# Mutating a minibinder against the DNA repair protein RecO

The target was RecO from the Patescibacteria group, possibly a single domain of it.

Target sequence: MKKSLKTEALVLKKKYLLGKNLLLTLFTQNYGKITVLAYGIKNIKSRRLSHIETSNLIIALIEKKAGRYYLKETQLISAFSLIKKEALKLKFLYFFLFILDRILPENQKEEKAYLITKKFLIDLSCDDNFNSNKFFKYQNKILMILGYLQKKLKEKNLSLFIEELIDEKIPPFLKV

Starting binder: SEEEEFLKEIFALLLKLLAIIQRLKDSGSTDSADIQSLFSEAAKAEEDGDIEGIRKVVERAEEIAARQ

Modelled complex:
Amino acid sequence: MKKSLKTEALVLKKKYLLGKNLLLTLFTQNYGKITVLAYGIKNIKSRRLSHIETSNLIIALIEKKAGRYYLKETQLISAFSLIKKEALKLKFLYFFLFILDRILPENQKEEKAYLITKKFLIDLSCDDNFNSNKFFKYQNKILMILGYLQKKLKEKNLSLFIEELIDEKIPPFLKV
Amino acid sequence: SEEEEFLKEIFALLLKLLAIIQRLKDSGSTDSADIQSLFSEAAKAEEDGDIEGIRKVVERAEEIAARQ
């Protein structure tokens, strides 16, 4: 049986599969982190492809069929273009998405974490004085909301905590 | 719930403000300090739960953009 889902979502990552398929990891407002298949993506100049770039905020129409999610339609809400004009802001962006992808549970609604993520993206876009202290404040808040952390940690201890939590070293090029 | 609707409205206003700020920065016609002031005022209003304050900032931003 088919089920149609419509939700606001943040594109966390995308992966090109062999053939004509694109695999998207979405952080959805209503359904948590889910993986969706975009079938028939052949033309990289397609307007659909520009909507689903990493970090874009979209409205997604998704079909659930036989236990799998298929992307049917998208509407772009924001590409957060201001972030992408500054190298330091871009590092904050990808560092945040990297962590988020690894710490979010699959298929579990995490609406408070979703709202804080949107706030982070808006602040990062619009605040000319955004700095590492603000970044780690958001990281502490996400970890506490998700239940990994009972009290906030300072930057050094927080980075070590995250690496232990995800069982991998944060790539140096993402570190702020 | 009433909390959910309140938060939805706040984020709708903040995303609208983001779109206007992007337009103002892309045009280059508005002083960057004035743009930062718009965002700072909206951020303070959001912190205080003052949705009317956010709405007034968006209205002011729209007026500035309309003059360009």
């Amino acid at each position: 049986m088919k089920k149609s889902l419509k939700t606001e979502a943040l594109v966390l990552k995308k992966k090109y599969l062999l053939g004509k398929n694109l695999l998207l990891t979405l952080f959805t407002q209503n359904y948590g982190k889910i993986t969706v298949l975009a079938y028939g993506i052949k033309n990289i100049k397609s307007r659909r492809l520009s909507h689903i770039e990493t970090s874009n905020l979209i409205i997604a129409l998704i079909e659930k069929k036989a236990g799998r999610y298929y992307l049917k339609e998208t509407q772009l809400i924001s590409a957060f273009s201001l972030i992408k004009k500054e190298a330091l802001k871009l590092k904050f962006l990808y560092f945040f998405l990297f962590i988020l992808d690894r710490i979010l549970p699959e298929n579990q609604k995490e609406e408070k974490a979703y709202l804080i993520t949107k706030k982070f993206l808006i602040d990062l876009s619009c605040d000319d004085n955004f700095n590492s202290n603000k970044f780690f404040k958001y990281q502490n808040k996400i970890l506490m909301i998700l239940g990994y952390l009972q009290k906030k940690l300072k930057e050094k201890n927080l980075s070590l905590f995250i690496e232990e939590l995800i069982d991998e070293k944060i790539p140096p090029f993402l570190k702020v | 719930s009433e909390e959910e609707e309140f938060l939805k409205e706040i984020f709708a206003l903040l995303l609208k403000l983001l779109a206007i700020i992007q337009r103002l920065k892309d045009s280059g016609s508005t002083d960057s300090a004035d743009i930062q002031s718009l965002f700072s005022e909206a951020a303070k209003a959001e912190e205080d739960g003052d949705i009317e304050g956010i709405r007034k900032v968006v209205e002011r931003a729209e007026e500035i953009a309309a003059r360009q």

All structures and binding outcomes here were predicted by computation rather than measured.

## Trial 1: K25V + F39R

In the starting binder, K25 on helix 1 lay against target L82 and formed a salt bridge with D128, while F39 on helix 2 covered target D123, C126 and D127. When K25V + F39R was introduced, predicted binding declined sharply.

The variant could not be placed reliably on the target. Losing the salt bridge and the aromatic packing may both have hurt, but the effects could not be separated. The starting design remained the template, meaning the best design so far.

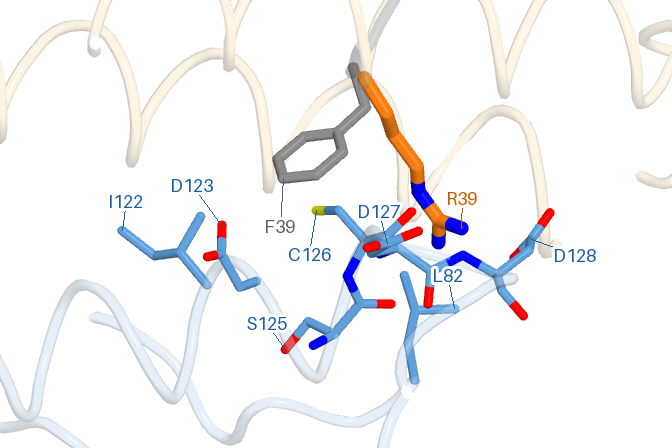
F39R, with the variant overlaid on the earlier pose, showing the old side chain in gray, the new one in orange, and target residues including D123, C126 and D128 in blue. Only one of the repeated predictions is pictured each time, with dashes for its possible hydrogen bonds; only those that persist from model to model count as bonds in the text.

## Trial 2: F11Q

Binder F11 on helix 1 rested on target L115, K118, K119 and I122. With F11Q applied, binding was predicted to strengthen, and the variant became the template.

Q11 still touched L115 and K118, and it hydrogen-bonded to K118 and the L115 backbone. Binder K8 also gained a salt bridge to target E111, and binder L18 reached target S125. This patch seemed to reward an amide that could satisfy polar groups, which a phenyl ring could not do.

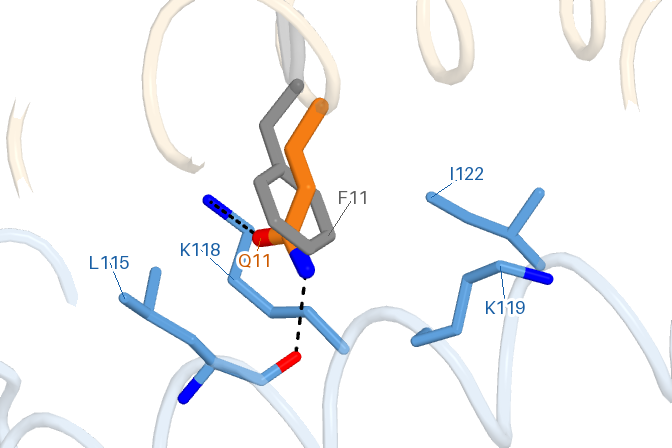
F11Q beside target L115, K118, K119 and I122.

## Trial 3: E4I + F39K

Binder E4, early in helix 1, sat near the similarly charged target E111, and F39 still covered target D123, C126 and D127. The E4I + F39K variant performed better than the template in the prediction, and both mutations were carried forward.

I4 packed against target L115, while K39 kept the C126 contact and paired with D128. Binder Q11 shifted its packing from L115 to I122, and binder L15 and L18 let go of target L57 and F80, respectively. Removing a repulsion and adding a salt bridge were both plausible benefits, though neither was tested alone.

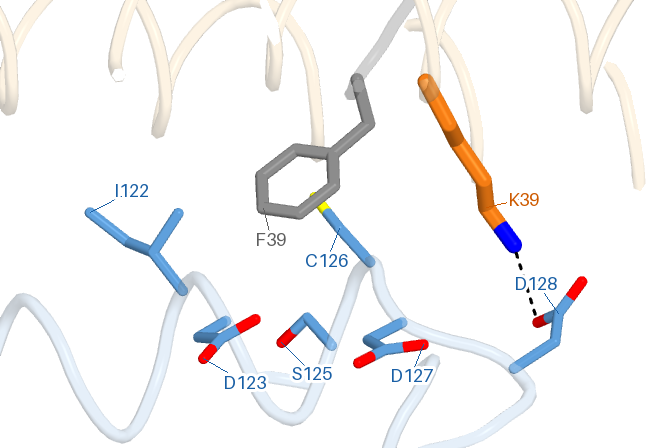
F39K with target D123, C126, D127, D128 and their neighbors.

## Trial 4: Q11M

Binder Q11 hydrogen-bonded to target K118 and the L115 backbone, and leaned on K118 and I122. In the Q11M variant, modelled recognition of the target was far poorer, so glutamine stayed.

M11 touched L115, K118 and K119 without the hydrogen bonds. New contacts appeared nearby, including a salt bridge from binder E3 to target K112, but binder L18 lost target C126. As with phenylalanine, hydrophobic packing apparently could not substitute for the amide.

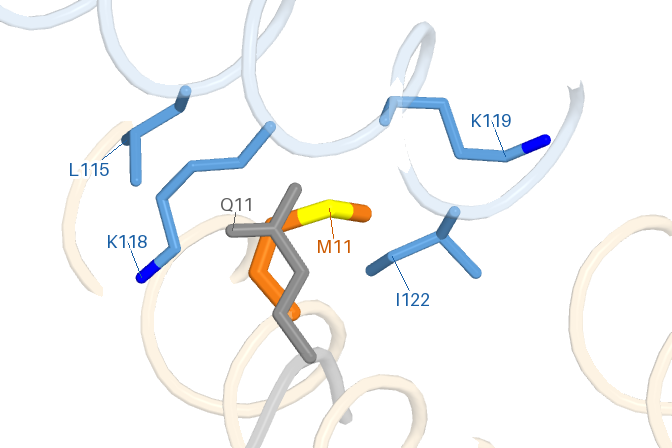
Q11M among target L115, K118, K119 and I122.

## Trial 5: L18W

Binder L18 on helix 1 nestled against target I122, S125 and C126. As a result of L18W, much of the predicted affinity was lost, and the mutation was dropped.

No dependable binding arrangement emerged. The indole was probably too bulky for a space that fitted leucine, although there were no reliable contacts to confirm this.

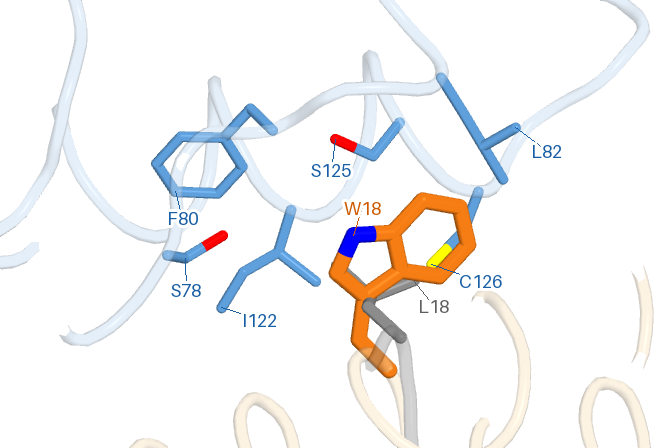
L18W with surrounding target residues, including F80, I122, S125 and C126.

## Trial 6: E46Y

Binder E46 on helix 2 only grazed target K119. E46Y was a large loss for computed binding, and the template was unchanged.

Y46 lay across K119 and I122, and binder L15 regained target L57, but L18 came off target C126. The large ring may have made its own contacts at the cost of the fit elsewhere.

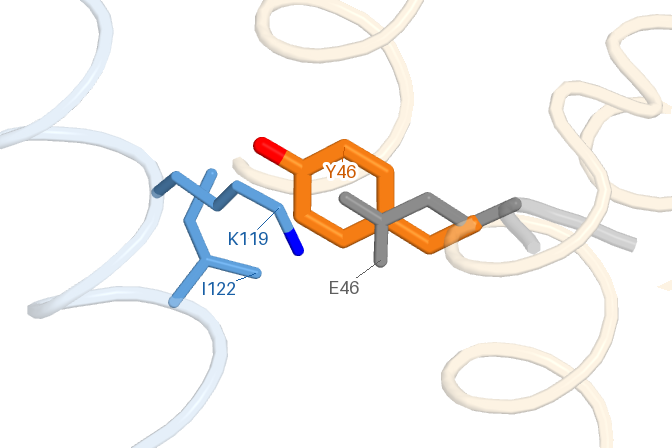
E46Y next to target K119 and I122.

## Trial 7: I21M

In the template, I21 on helix 1 contacted target L82. When I21M was introduced, predicted binding declined, so isoleucine was retained.

M21 left L82 and merely brushed target C126, although binder L15 picked up target L57. The branched isoleucine probably held this hydrophobic contact better than the longer, more flexible methionine.

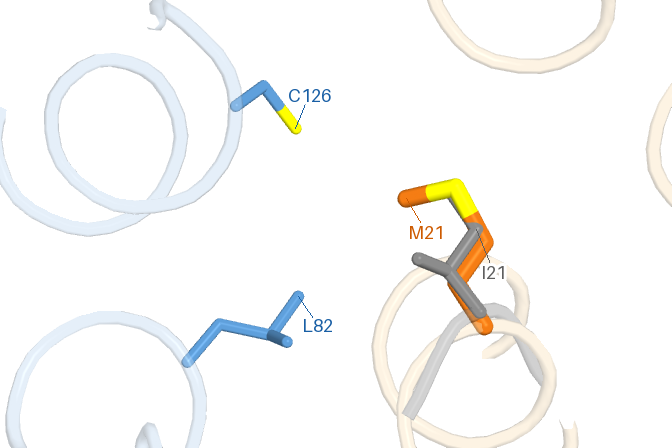
I21M near target L82 and C126.

## Trial 8: Q11F + L14W

Binder Q11 made hydrogen bonds to target K118 and the L115 backbone, and L14, a turn along helix 1, touched target I122. With Q11F + L14W applied, binding was expected to weaken greatly, and neither mutation was kept.

F11 recovered its original packing, W14 spanned target I122 and C126, and the hydrogen bonds disappeared. Trial 2 suggested that restoring phenylalanine explained some of the loss, but the effect of tryptophan remained unknown.

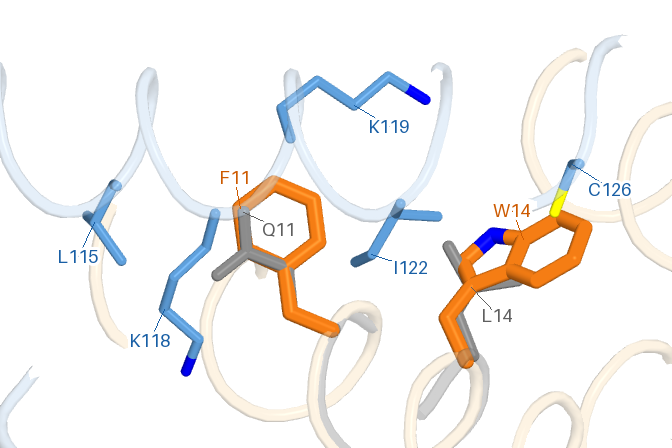
Q11F + L14W with target L115, K118, K119, I122 and C126.

## Trial 9: Q36N

Binder Q36 on helix 2 had only a glancing contact with target D128 in the template. The Q36N variant was predicted to perform about on par with the template and was not adopted.

N36 skimmed D128 just as lightly. Shortening the amide side chain presumably mattered little because it was hardly engaged.

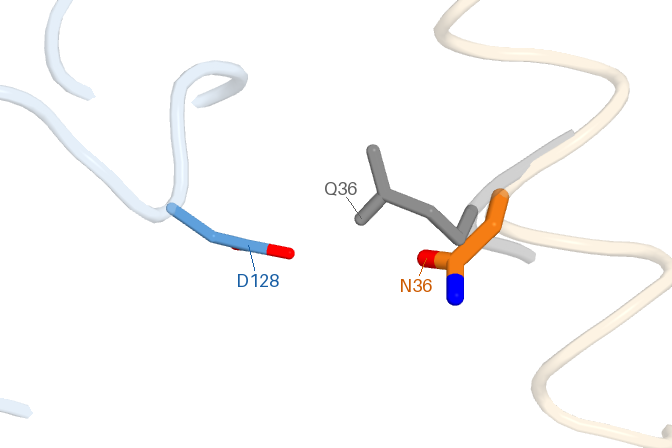
Q36N near target D128.

## Trial 10: Q22P

Binder Q22 on helix 1 sat against target S81 and L82. In the Q22P variant, computed recognition was poorer, and Q22 stayed.

P22 kept L82 but lost S81, while binder L15 gained target L57. Proline, lacking a backbone NH, may also have disturbed the helix that presented the neighboring interface residues.

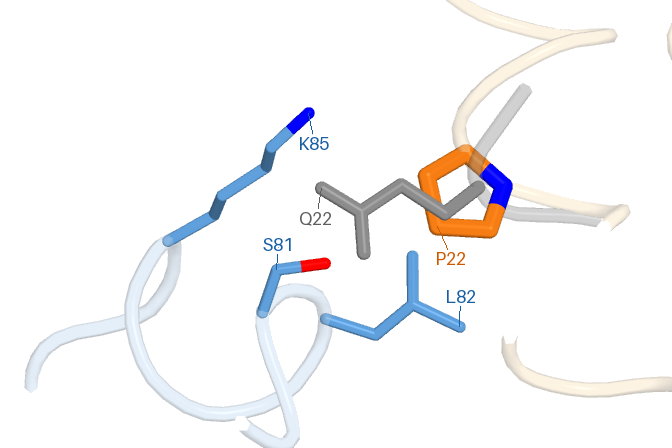
Q22P beside target S81, L82 and K85.

## Trial 11: K39R

Binder K39 ran along target C126 and formed a salt bridge with D128. As a result of K39R, predicted affinity fell steeply, so the template kept lysine.

R39 preserved both interactions and added a hydrogen bond to the C126 backbone, but it approached the positive target K89. Binder L18 also moved from target I122 and C126 to F80 and L82. The larger guanidinium group may have shifted the binder's seating, with charge repulsion a possible further cost.

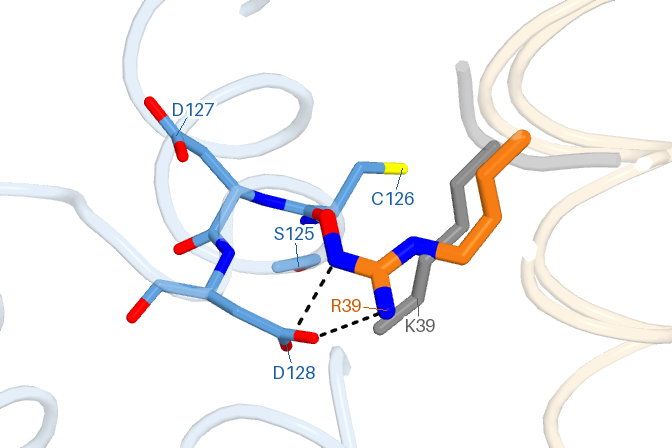
K39R with target S125, C126, D127 and D128.

## Trial 12: I4V + K39G

Binder I4 touched target L115, and K39 engaged target C126 and D128. I4V + K39G was a heavy loss for modelled binding and was discarded.

V4 still reached L115 and also met E111, whereas G39 made no lasting contact. Glycine was the likelier cause, since it removed the salt bridge and could have loosened helix 2, but the paired mutations left that unproven.

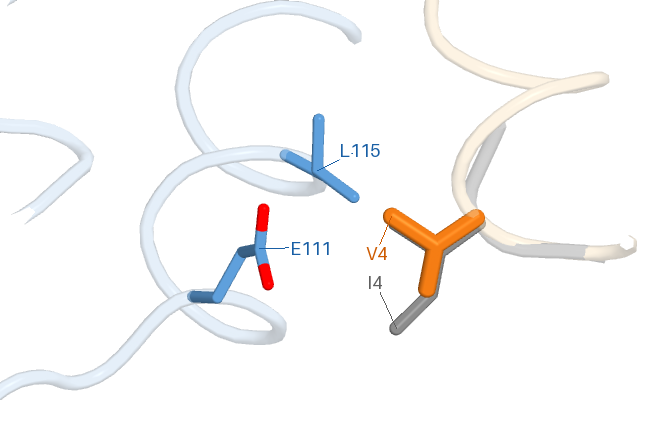
I4V beside target E111 and L115.

## Trial 13: L14V + K39H

Binder L14 rested on target I122, while K39 held target C126 and D128. When L14V + K39H was introduced, predicted binding dropped a long way, and the template stood.

V14 retained I122, and H39 touched C126 and D127 without a salt bridge. Helix 1 contacts also rearranged, with binder I4, Q11 and L15 losing target L115, I122 and F80, respectively, and finding other partners. A mostly neutral histidine was probably a poor match for D128, though the smaller valine could have contributed.

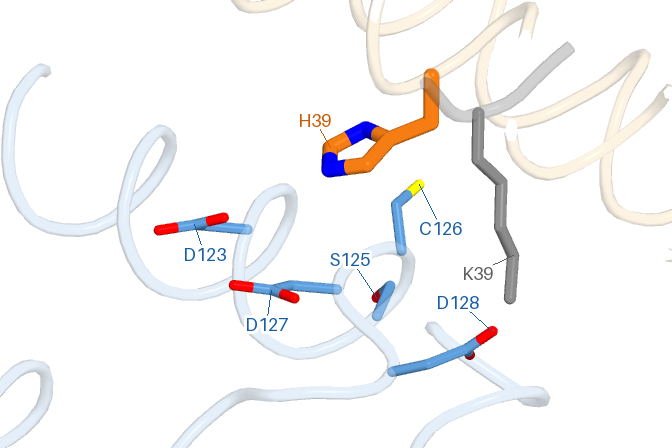
K39H with target D123, S125, C126, D127 and D128.

## Trial 14: E46N

Binder E46 still made only marginal contact with target K119. With E46N applied, binding was predicted to strengthen, and this variant became the template.

N46 hydrogen-bonded to the K119 backbone and packed against I122. Binder L7 and K8 gained target L115, and binder L15 regained L57, although Q11 lost its hydrogen bond to K118. A short amide apparently fitted against the target helix better than either glutamate or tyrosine.

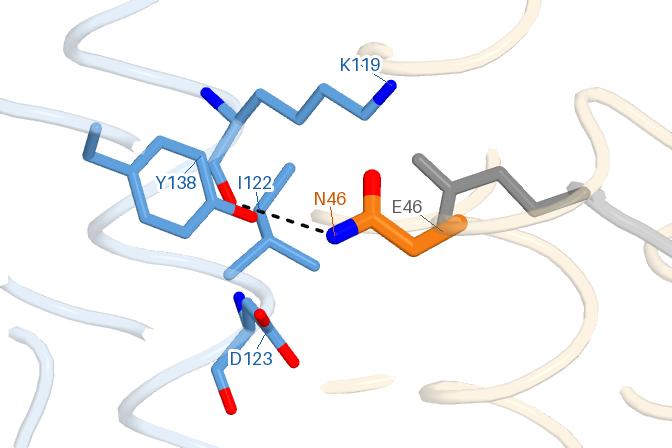
E46N among target K119, I122, D123 and Y138.

## Trial 15: Q22E

Binder Q22 now touched target S81 and hydrogen-bonded to the L82 backbone. The Q22E variant performed roughly level with the template in the prediction, so glutamine was retained.

E22 swapped those roles, bonding to the S81 backbone and packing against L82. Binder I21 lost L82, while binder K25 was no longer close to the like-charged target K85. These small changes may have cancelled out.

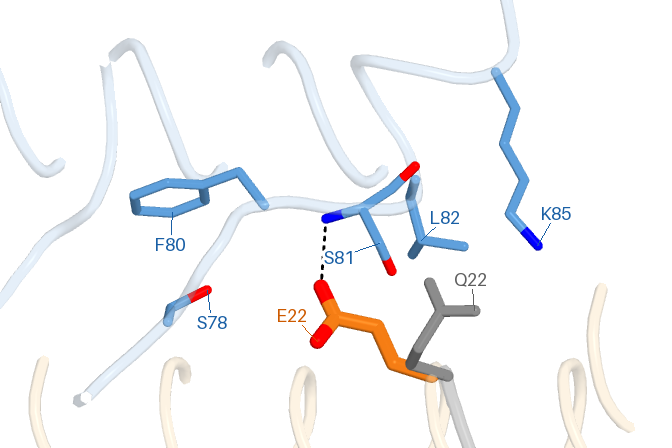
Q22E with target S81, L82, K85 and nearby residues.

## Trial 16: G49D

G49, in a binder loop, had no persistent contact with the target. In the G49D variant, predicted recognition was essentially unchanged, and the mutation was not carried forward.

D49 formed a salt bridge with target K119, and the binder's N46 backbone also bonded to that lysine, but binder K8 lost target L115. The contacts did not clearly explain the lack of gain, though an exposed ion pair on a loop may have been worth little.

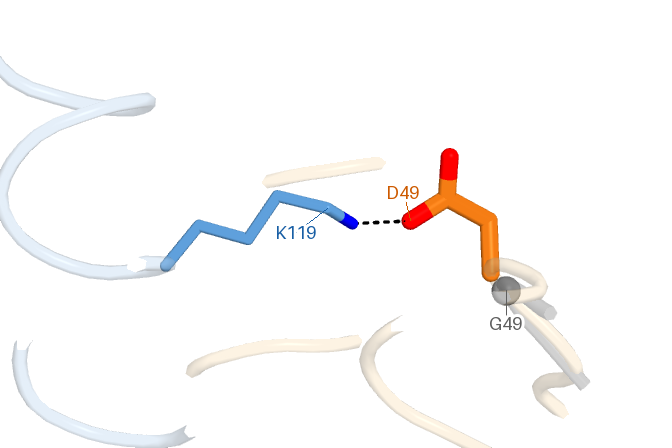
G49D near target K119.

## What the predictions favored

The best design came from trial 14 and carried E4I + F11Q + F39K + E46N. It was predicted to bind far better than the start, with a confidently modelled interface.

Final binder: SEEIEFLKEIQALLLKLLAIIQRLKDSGSTDSADIQSLKSEAAKANEDGDIEGIRKVVERAEEIAARQ

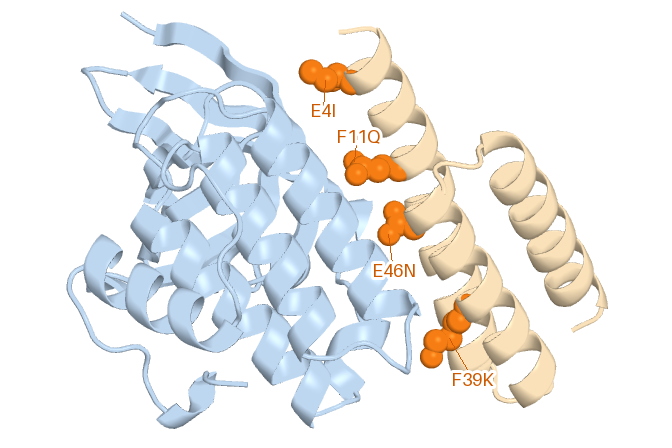
The final complex, with the target in pale blue, the binder in pale orange and side chains that differ from the start as orange spheres.

The predictions favored an aliphatic face on binder helix 1, with I4 and L7 on target L115, L14, L15 and L18 around target I122, and I21 on target L82. Binder L15 and L18 also shared target F80, while L18 joined A42 and A43 of helix 2 against target C126.

Around that packing, they favored amides that reached the target backbone, with glutamine at binder position 11 bonding to L115 and asparagine at 46 bonding to K119. At 39 they favored lysine, lying along target C126 and pairing with D128, and even arginine was a poor substitute. Binder positions 22, 36 and 49 tolerated glutamate, asparagine and aspartate, respectively, without clear benefit.

The changes to avoid, by these predictions, were hydrophobic residues at 11, large aromatics at 18 or 46, methionine at 21 and proline at 22. Several variants added contacts yet fared worse, so side-chain size and well-placed polar groups appeared to matter more than extra packing.